# Redesigning an antibody Fv against a BolA family transcriptional regulator

The target was a BolA family transcriptional regulator from Erythrobacter: MPMSAREIEDAILAALPGAVVELTDLAGDDDHWAAKVTAPQFAGLSRVAQHKLVYNALGGRMGGVLHALQVTTAVPT

The starting Fv, with heavy (H:) and light (L:) chains each numbered sequentially: VH: EVQLVESGGGLVQPGGSLRLSCAASGFTFRFYVMHWVRQAPGKGLEWVASILPFFGFTSYADSVKGRFTISADTSKNTAYLQMNSLRAEDTAVYYCAREGPYFPPSSRLLDYFEYWGQGTLVTVSS VL: DIQMTQSPSSLSASVGDRVTITCRASQSINNYLAWYQQKPGKAPKLLIYSATTLQSGVPSRFSGSRSGTDFTLTISSLQPEDFATYYCQQADLATDVITFGQGTKVEIK

Predicted structure:
């Protein structure tokens, strides 16, 4: 079952307190999103580890949500 | 069932090139970090390279940086290792391995190798 | 880079013995350590991940423990099928560099 933009944002914020999530609807269809996630928890982590934290926040919905979600990670400045 | 099958090993002269393939099945390939790990005859395990296919992010051991390139073709569920400027010390059995799932909570940031292929032998010799 | 020092490099033991293998990390790696078993001519097999969690299908005589930067694999009662080489493995989450210990060969006698 697909996740809404709100559900994606809420899941990420619950797992990564203090994160900023910027969602873009790539196709205007509420089904294909790009997410830029900026989180203090990413500091000192590799790009792979940062992406794993985002995957982890989405839990068991990876197979459905991730086929429709592009993810970019950043560390707060 | 998860399967990883390496191919492309063989005998090559120093300075030569070889491309290894790891054909994967039984899981959603693009979501798992794939690794190459090698073992020289009679020696221990050495990590070589990793790729997260969905995003194309790669990492390499210092011993192979600039000479080896890991890549993936998600339409074929296959990871590759392009090996250039080969040296005698690159002689080894090369395994591909799949990282474990990110979900259960206790394993979230671990890079551990849950499934391994059978290995393919690369011999670099004059 | 994080160094992994595995000891001993080899040991001889009898069926039924308690066997202990140690890996020491040069700095804190939390519980991000795995143990593998490898038999001659075969690929390694995962035994333990997250320092203490037993992989599905691995017999309960295998256990892992952590004390600071020291990690231990224990085989409580060695069986004939346990004669193999064992490796620890960590990953540096800052750099994605992965390091194995040099291995411990467990032999009969």
């Amino acid at each position: 079952m697909p996740m809404s933009a709100r559900e994606i944002e809420d899941a990420i914020l619950a797992a990564l307190p203090g994160a900023v999530v910027e969602l873009t609807d790539l196709a205007g269809d509420d089904d294909h999103w790009a997410a830029k996630v900026t989180a203090p928890q990413f500091a000192g982590l590799s790009r792979v580890a940062q992406h794993k934290l985002v995957y982890n926040a989405l839990g068991g919905r990876m197979g459905g949500v991730l086929h429709a979600l592009q993810v970019t990670t950043a560390v707060p400045t | 069932e998860v399967q990883l099958v390496e191919s492309g090993g063989g005998l090559v002269q120093p300075g030569g090139s070889l491309r290894l393939s790891c054909a994967a099945s039984g899981f959603t390939f693009r979501f798992y970090v794939m690794h190459w790990v090698r073992q020289a005859p009679g020696k221990g395990l050495e990590w070589v390279a990793s790729i997260l296919p969905f995003f194309g992010f790669t990492s390499y051991a210092d011993s192979v940086k600039g000479r080896f390139t890991i890549s993936a073709d998600t339409s074929k569920n296959t990871a590759y290792l392009q090996m250039n400027s080969l040296r005698a010390e690159d002689t080894a059995v090369y395994y591909c391995a799949r990282e474990g799932p990110y979900f259960p909570p206790s394993s979230r940031l671990l890079d551990y190798f849950e499934y391994w292929g059978q290995g393919t032998l690369v011999t670099v010799s004059s | 880079d994080i160094q992994m020092t595995q000891s001993p490099s080899s040991l001889s033991a009898s069926v039924g013995d308690r066997v202990t293998i140690t890996c020491r990390a040069s700095q804190s790696i939390n519980n991000y350590l795995a143990w593998y078993q490898q038999k001659p001519g075969k690929a390694p097999k995962l035994l333990i991940y997250s320092a203490t969690t037993l992989q599905s299908g691995v017999p309960s005589r295998f256990s892992g423990s952590r004390s600071g930067t020291d990690f231990t694999l224990t085989i409580s009662s060695l069986q004939p099928e346990d004669f193999a080489t064992y490796y620890c493995q960590q990953a540096d989450l800052a750099t994605d560099v992965i390091t194995f210990g040099q291995g411990t060969k467990v032999e009969i006698k």

All structures and binding outcomes here were predicted, with no experimental measurements behind them.

## Design 1: H:L110V/L:D96L

H:L110 grazed target K52, while L:D96 hydrogen-bonded to target S46 and rested against V48. With valine and leucine in their places, predicted affinity was lower than for the starting Fv, which remained the reference. No reliable pose emerged. Leucine cannot reproduce the aspartate's hydrogen bond, a plausible cost, though either replacement could have been responsible.

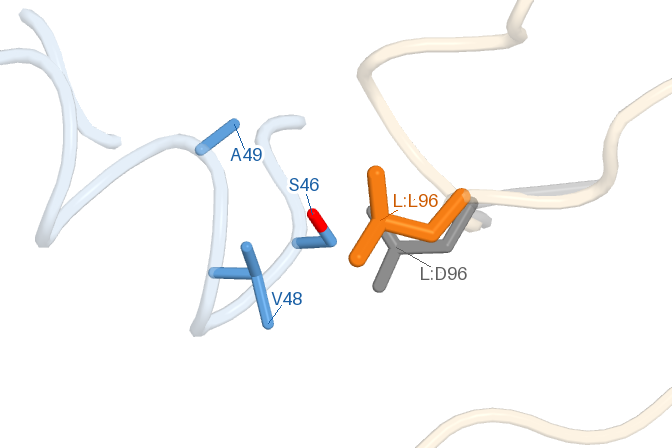
L:D96L beside target S46, V48 and A49, with the old side chain gray, the new one orange and target residues blue. The close-ups each come from a single predicted structure, whose polar contacts are dashed; the text counts only contacts that most of the models share.

## Design 2: H:F54Q/L:L93I

H:F54 only brushed target Y55, L66 and L69, and L:L93 hydrogen-bonded through its backbone to target S46. The modelled interface improved greatly, and this design became the reference.

H:Q54 hydrogen-bonded to target Y55, while L:I93 kept a backbone link to target S46 and packed against L45. Elsewhere, H:R30 bonded to the backbone of target H67, H:Y102 reached target N56 and H:F103 met target G60, although H:F55 left target Y55. A polar partner for the tyrosine and a better-fitting branched side chain may both have contributed.

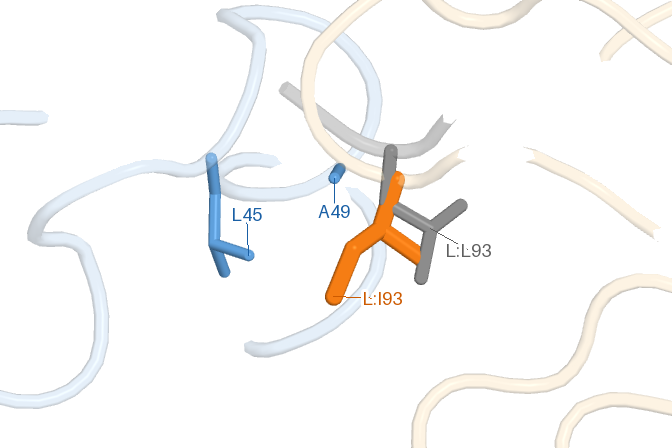
L:L93I with target L45 and A49.

## Design 3: H:Y102I/H:P104V

H:Y102 lay across target Y55, N56, G59 and M62, whereas H:P104 scarcely reached N56. This pair was expected to hurt. H:I102 packed only against target K52, H:V104 stayed peripheral, and H:R108 lost its backbone bond to target N56. Isoleucine probably could not cover the ring's broad footprint, and removing proline may have loosened the loop.

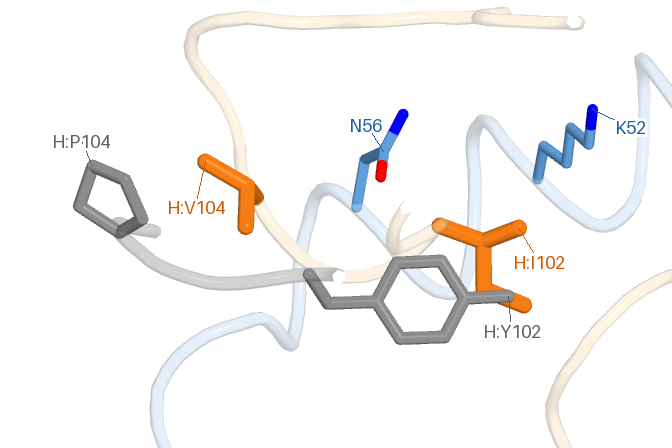
H:Y102I/H:P104V near target K52 and N56, with the old binder laid onto the new pose.

## Design 4: H:Q54W/H:L110H

In the reference, H:Q54 hydrogen-bonded to target Y55, and the H:L110 backbone to target K52. The design was inferior by the score. Tryptophan leaned on target Y55 and L69, but histidine found no stable contact, and H:Y102 and H:R108 lost hold of target N56. The added packing apparently did not repay the lost hydrogen bonds.

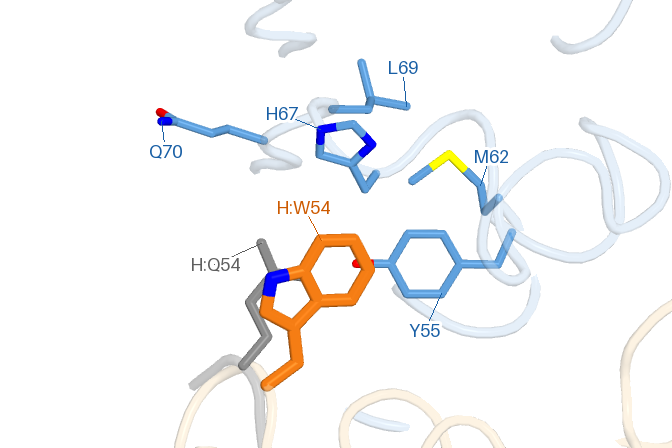
H:Q54W among target Y55, M62, H67, L69 and Q70.

## Design 5: H:V33I/H:Q54A

H:V33 sat against target K52, and H:Q54 bonded to target Y55. Predicted affinity was far lower, and the complex could not be modelled with confidence. Isoleucine may have crowded the lysine while alanine removed a polar partner, but the effects were not separated.

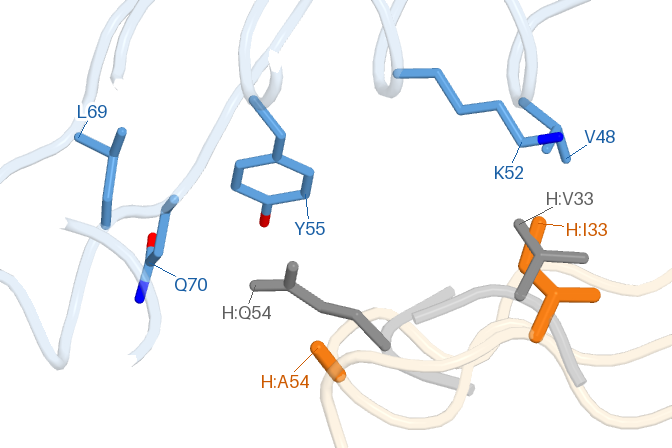
H:V33I/H:Q54A with target V48, K52, Y55, L69 and Q70.

## Design 6: H:F31L/H:R108L

H:F31 covered target Y55, M62, G63 and H67, and the H:R108 backbone bonded to target N56. With leucine at both positions, the modelled interface deteriorated. H:L31 retained only target Y55 and M62, while H:L108 traded the hydrogen bond for packing against target K52, L53 and N56. That new contact seemingly could not offset the missing ring and bond.

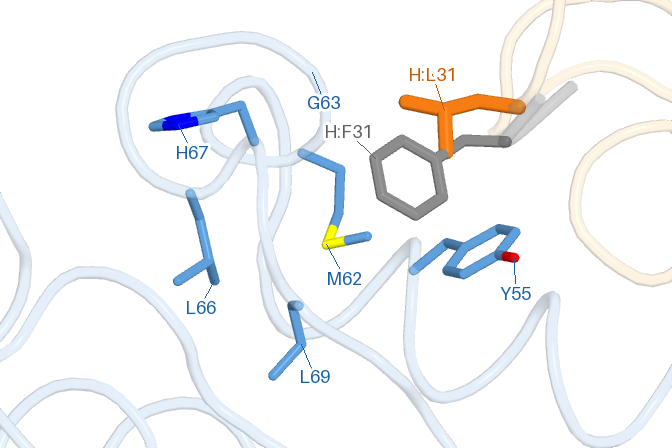
H:F31L beside target Y55, M62, G63 and H67.

## Design 7: H:L52A/H:Y102H

H:L52 and H:Y102 both pressed against target Y55, the latter also spanning target N56, G59 and M62. These replacements were expected to hurt severely. There was no dependable pose to inspect, but shrinking both side chains plausibly stripped support from around the target tyrosine.

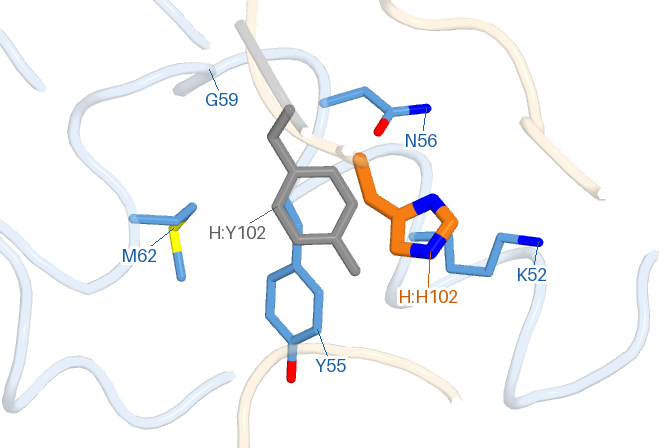
H:Y102H near target K52, Y55, N56, G59 and M62, with the variant laid onto the earlier pose.

## Design 8: H:T28N/H:L109F

H:T28 touched target G63, and H:L109 nestled among target A49, K52 and L53. Predicted affinity came out lower. H:N28 barely reached the glycine, H:F109 had no steady partner, and the hydrogen bonds from H:R30 and H:R108 disappeared. Phenylalanine may have been too bulky for the helical patch that held leucine.

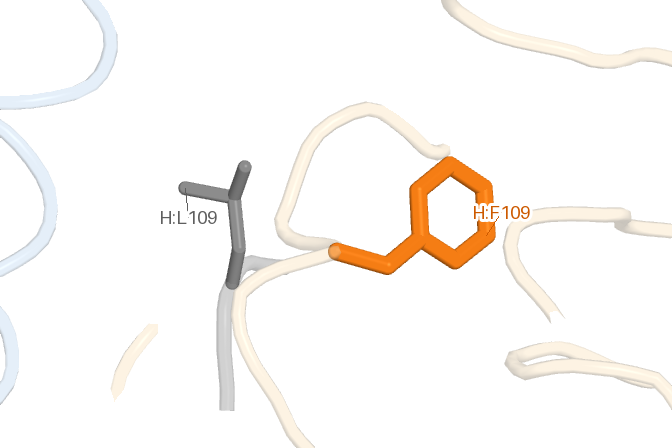
H:L109F, with the old binder laid onto the new pose and no target residue close enough to draw.

## Design 9: H:F31G/H:Y32V

H:F31 contacted target Y55, M62, G63 and H67, while H:Y32 had no lasting target contact. By the score, this design was inferior. H:G31 merely skimmed target Y55, and H:V32 remained unengaged. Together with design 6, this suggested a preference for a large ring at H:31, although neither design changed that position alone.

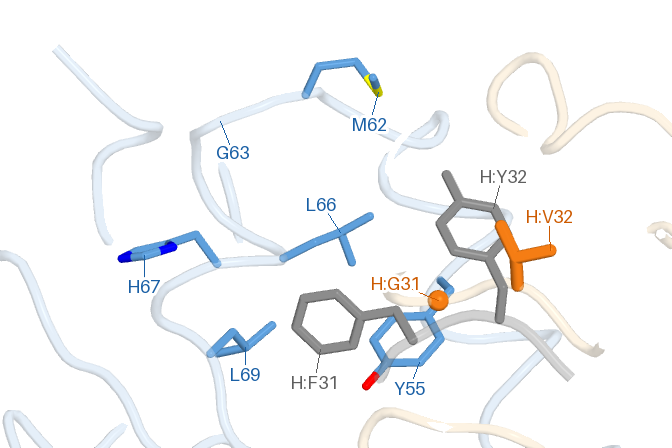
H:F31G/H:Y32V with target Y55, M62, G63 and H67.

## Design 10: H:L110N

H:L110 engaged target K52 through a backbone hydrogen bond. Asparagine was expected to help, and it was carried into the new reference. H:N110 hydrogen-bonded to target K52 and H:P104 settled against target G59, though H:V33 and H:F103 lost packing contacts. A compact amide probably suited the lysine's charged tip better than a hydrocarbon did. Histidine had made no steady contact here in design 4, so polarity alone may not suffice.

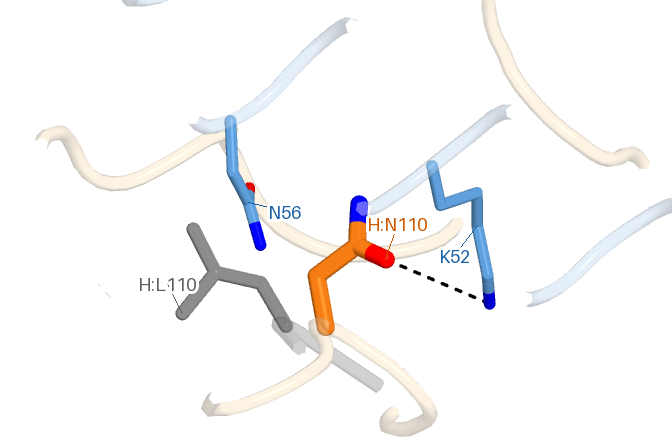
H:L110N beside target K52 and N56.

## Design 11: H:R108L

H:R108, whose backbone bonded to target N56, was now replaced on its own. The modelled interface deteriorated. Leucine only grazed target L53 and N56, and H:Y102 lost target M62, although H:R30 gained packing against target H67. The backbone bond vanished as in design 6, suggesting that arginine helped hold the loop in a suitable shape.

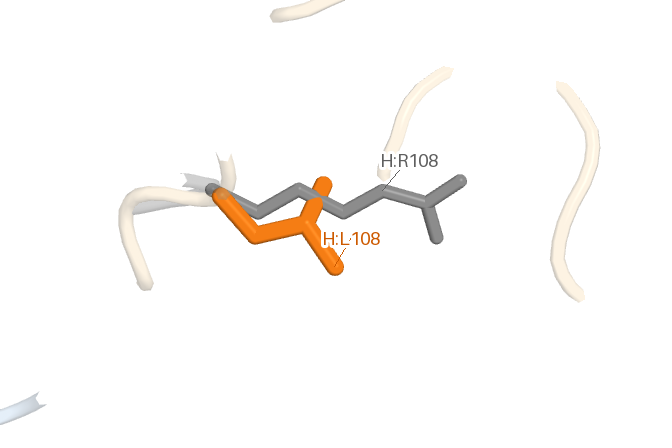
H:R108L, with no target residue near enough to show.

## Design 12: L:T95L

L:T95 made only glancing contact with target S46. With leucine there, predicted affinity was much lower, and no trustworthy pose was obtained. The old contact did not explain so large an effect; threonine may have shaped the loop presenting L:I93 and L:D96.

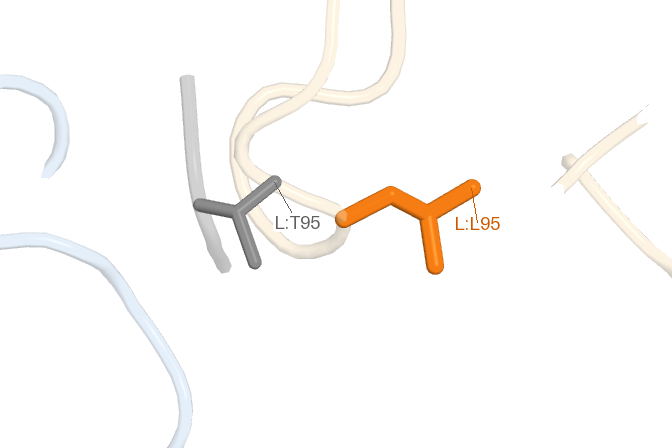
L:T95L, with the variant laid onto the earlier pose and no target residue within drawing range.

## Design 13: H:S106N/H:S107G

H:S106 lightly touched target N56, as H:S107 did target L53. Predicted affinity was essentially unchanged, and the reference was kept. Neither new residue held a target contact, so these positions probably contributed little. The bond from H:Q54 to target Y55, by then absent from the reference, reappeared.

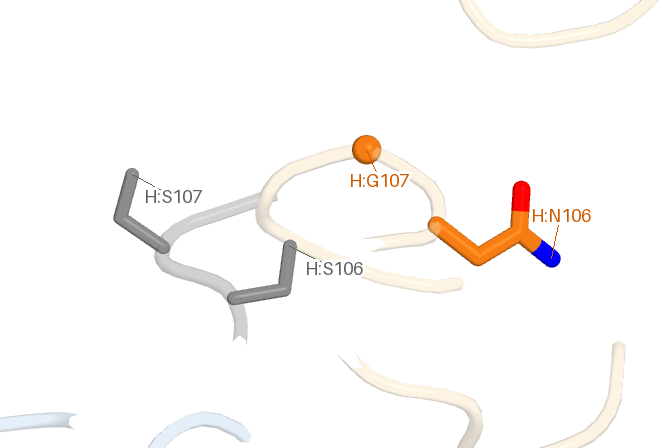
H:S106N/H:S107G, with the old binder laid onto the new pose and no target residue close enough to show.

## Design 14: H:F55Y/H:E114A

H:F55 rested on target H51, while H:E114 had no steady target partner. The design was superior by the score and became the reference. H:Y55 preserved the packing and added a hydrogen bond to the backbone of target V71, and H:V33 regained target K52. The added hydroxyl offered the simplest explanation, although H:A114, still unengaged, could have acted indirectly.

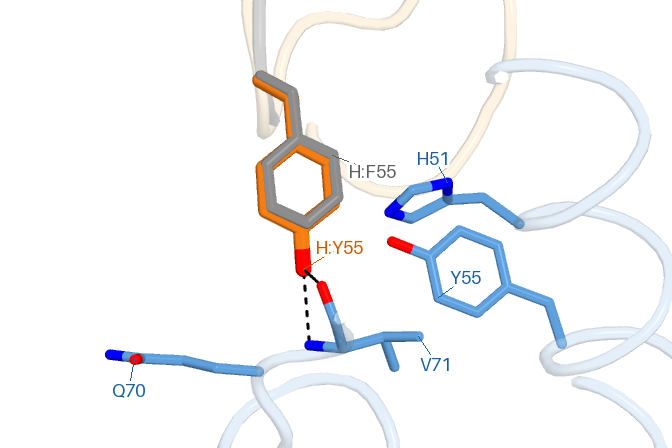
H:F55Y with target H51, Y55, Q70 and V71.

## Design 15: H:S107Q

H:S107 barely reached target L53. Glutamine was expected neither to help nor to hurt, and was not retained. It hydrogen-bonded to the backbone of target A15, and the H:S106 backbone bonded to target N56, but H:V33 lost target K52. That loss, or the cost of ordering a flexible side chain, may have cancelled the gains.

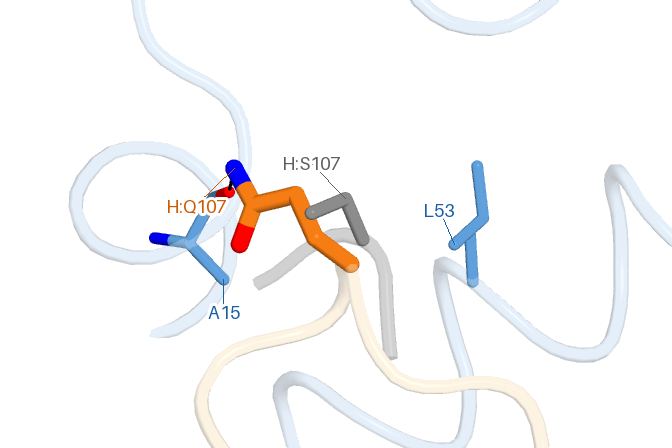
H:S107Q near target A15 and L53.

## Design 16: H:R30S/H:F103P

H:R30 bonded to the backbone of target H67, and H:F103 used its own backbone to bond to target N56. The modelled interface deteriorated sharply, leaving no credible pose. Serine was probably too short to stand in for arginine, and proline, which lacks a backbone NH, may have disrupted the loop's bonding or shape.

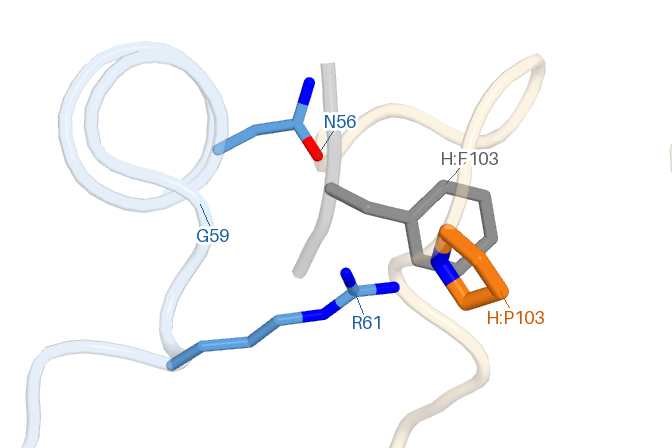
H:F103P near target N56, G59 and R61, with the variant laid onto the earlier pose.

## The final design and what the predictions favored

Design 14 was the best overall, with far higher predicted affinity than the start. It carried H:F54Q/H:F55Y/H:L110N/H:E114A/L:L93I.

Its sequence was: VH: EVQLVESGGGLVQPGGSLRLSCAASGFTFRFYVMHWVRQAPGKGLEWVASILPQYGFTSYADSVKGRFTISADTSKNTAYLQMNSLRAEDTAVYYCAREGPYFPPSSRLNDYFAYWGQGTLVTVSS VL: DIQMTQSPSSLSASVGDRVTITCRASQSINNYLAWYQQKPGKAPKLLIYSATTLQSGVPSRFSGSRSGTDFTLTISSLQPEDFATYYCQQADIATDVITFGQGTKVEIK

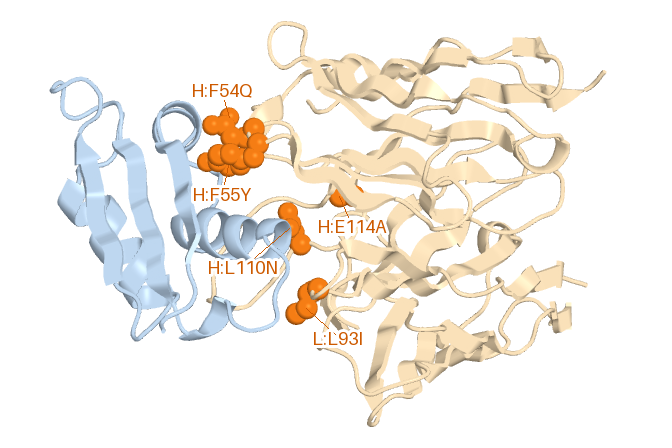
The whole final complex, with the target pale blue, the binder pale orange and side chains differing from the start as orange spheres.

The predictions favored aromatic coverage of the target's H51–N56 helix and nearby surface. H:F31 and H:Y102 met target Y55, while H:Y55 and H:F57 met target H51. Target K52 formed salt bridges with the acidic H:E99 and H:D111, neither of which was varied, and was flanked by the modest hydrophobic side chains of H:V33 and H:L109. In the light chain, branched L:I93 and polar L:D96 held target L45, S46 and V48.

Each favored design introduced a polar group near a hydrogen-bond partner: an amide at H:54 or H:110, or a hydroxyl at H:55. Only H:L110N was tested alone, and neither amide kept a steady bond in the final model. Bonds from H:R30 to target H67, and from the H:F103 and H:R108 backbones to target N56, completed the interface.

The predictions disfavored leucine at H:108 and especially at L:95. On the weaker evidence of paired replacements, they also argued against shrinking H:F31, H:L52 or H:Y102, enlarging H:V33 or H:L109, putting proline at H:103, or giving up the side chains of H:R30, H:Q54 or L:D96. An extra hydrogen bond at the rim, from H:107, brought no predicted gain.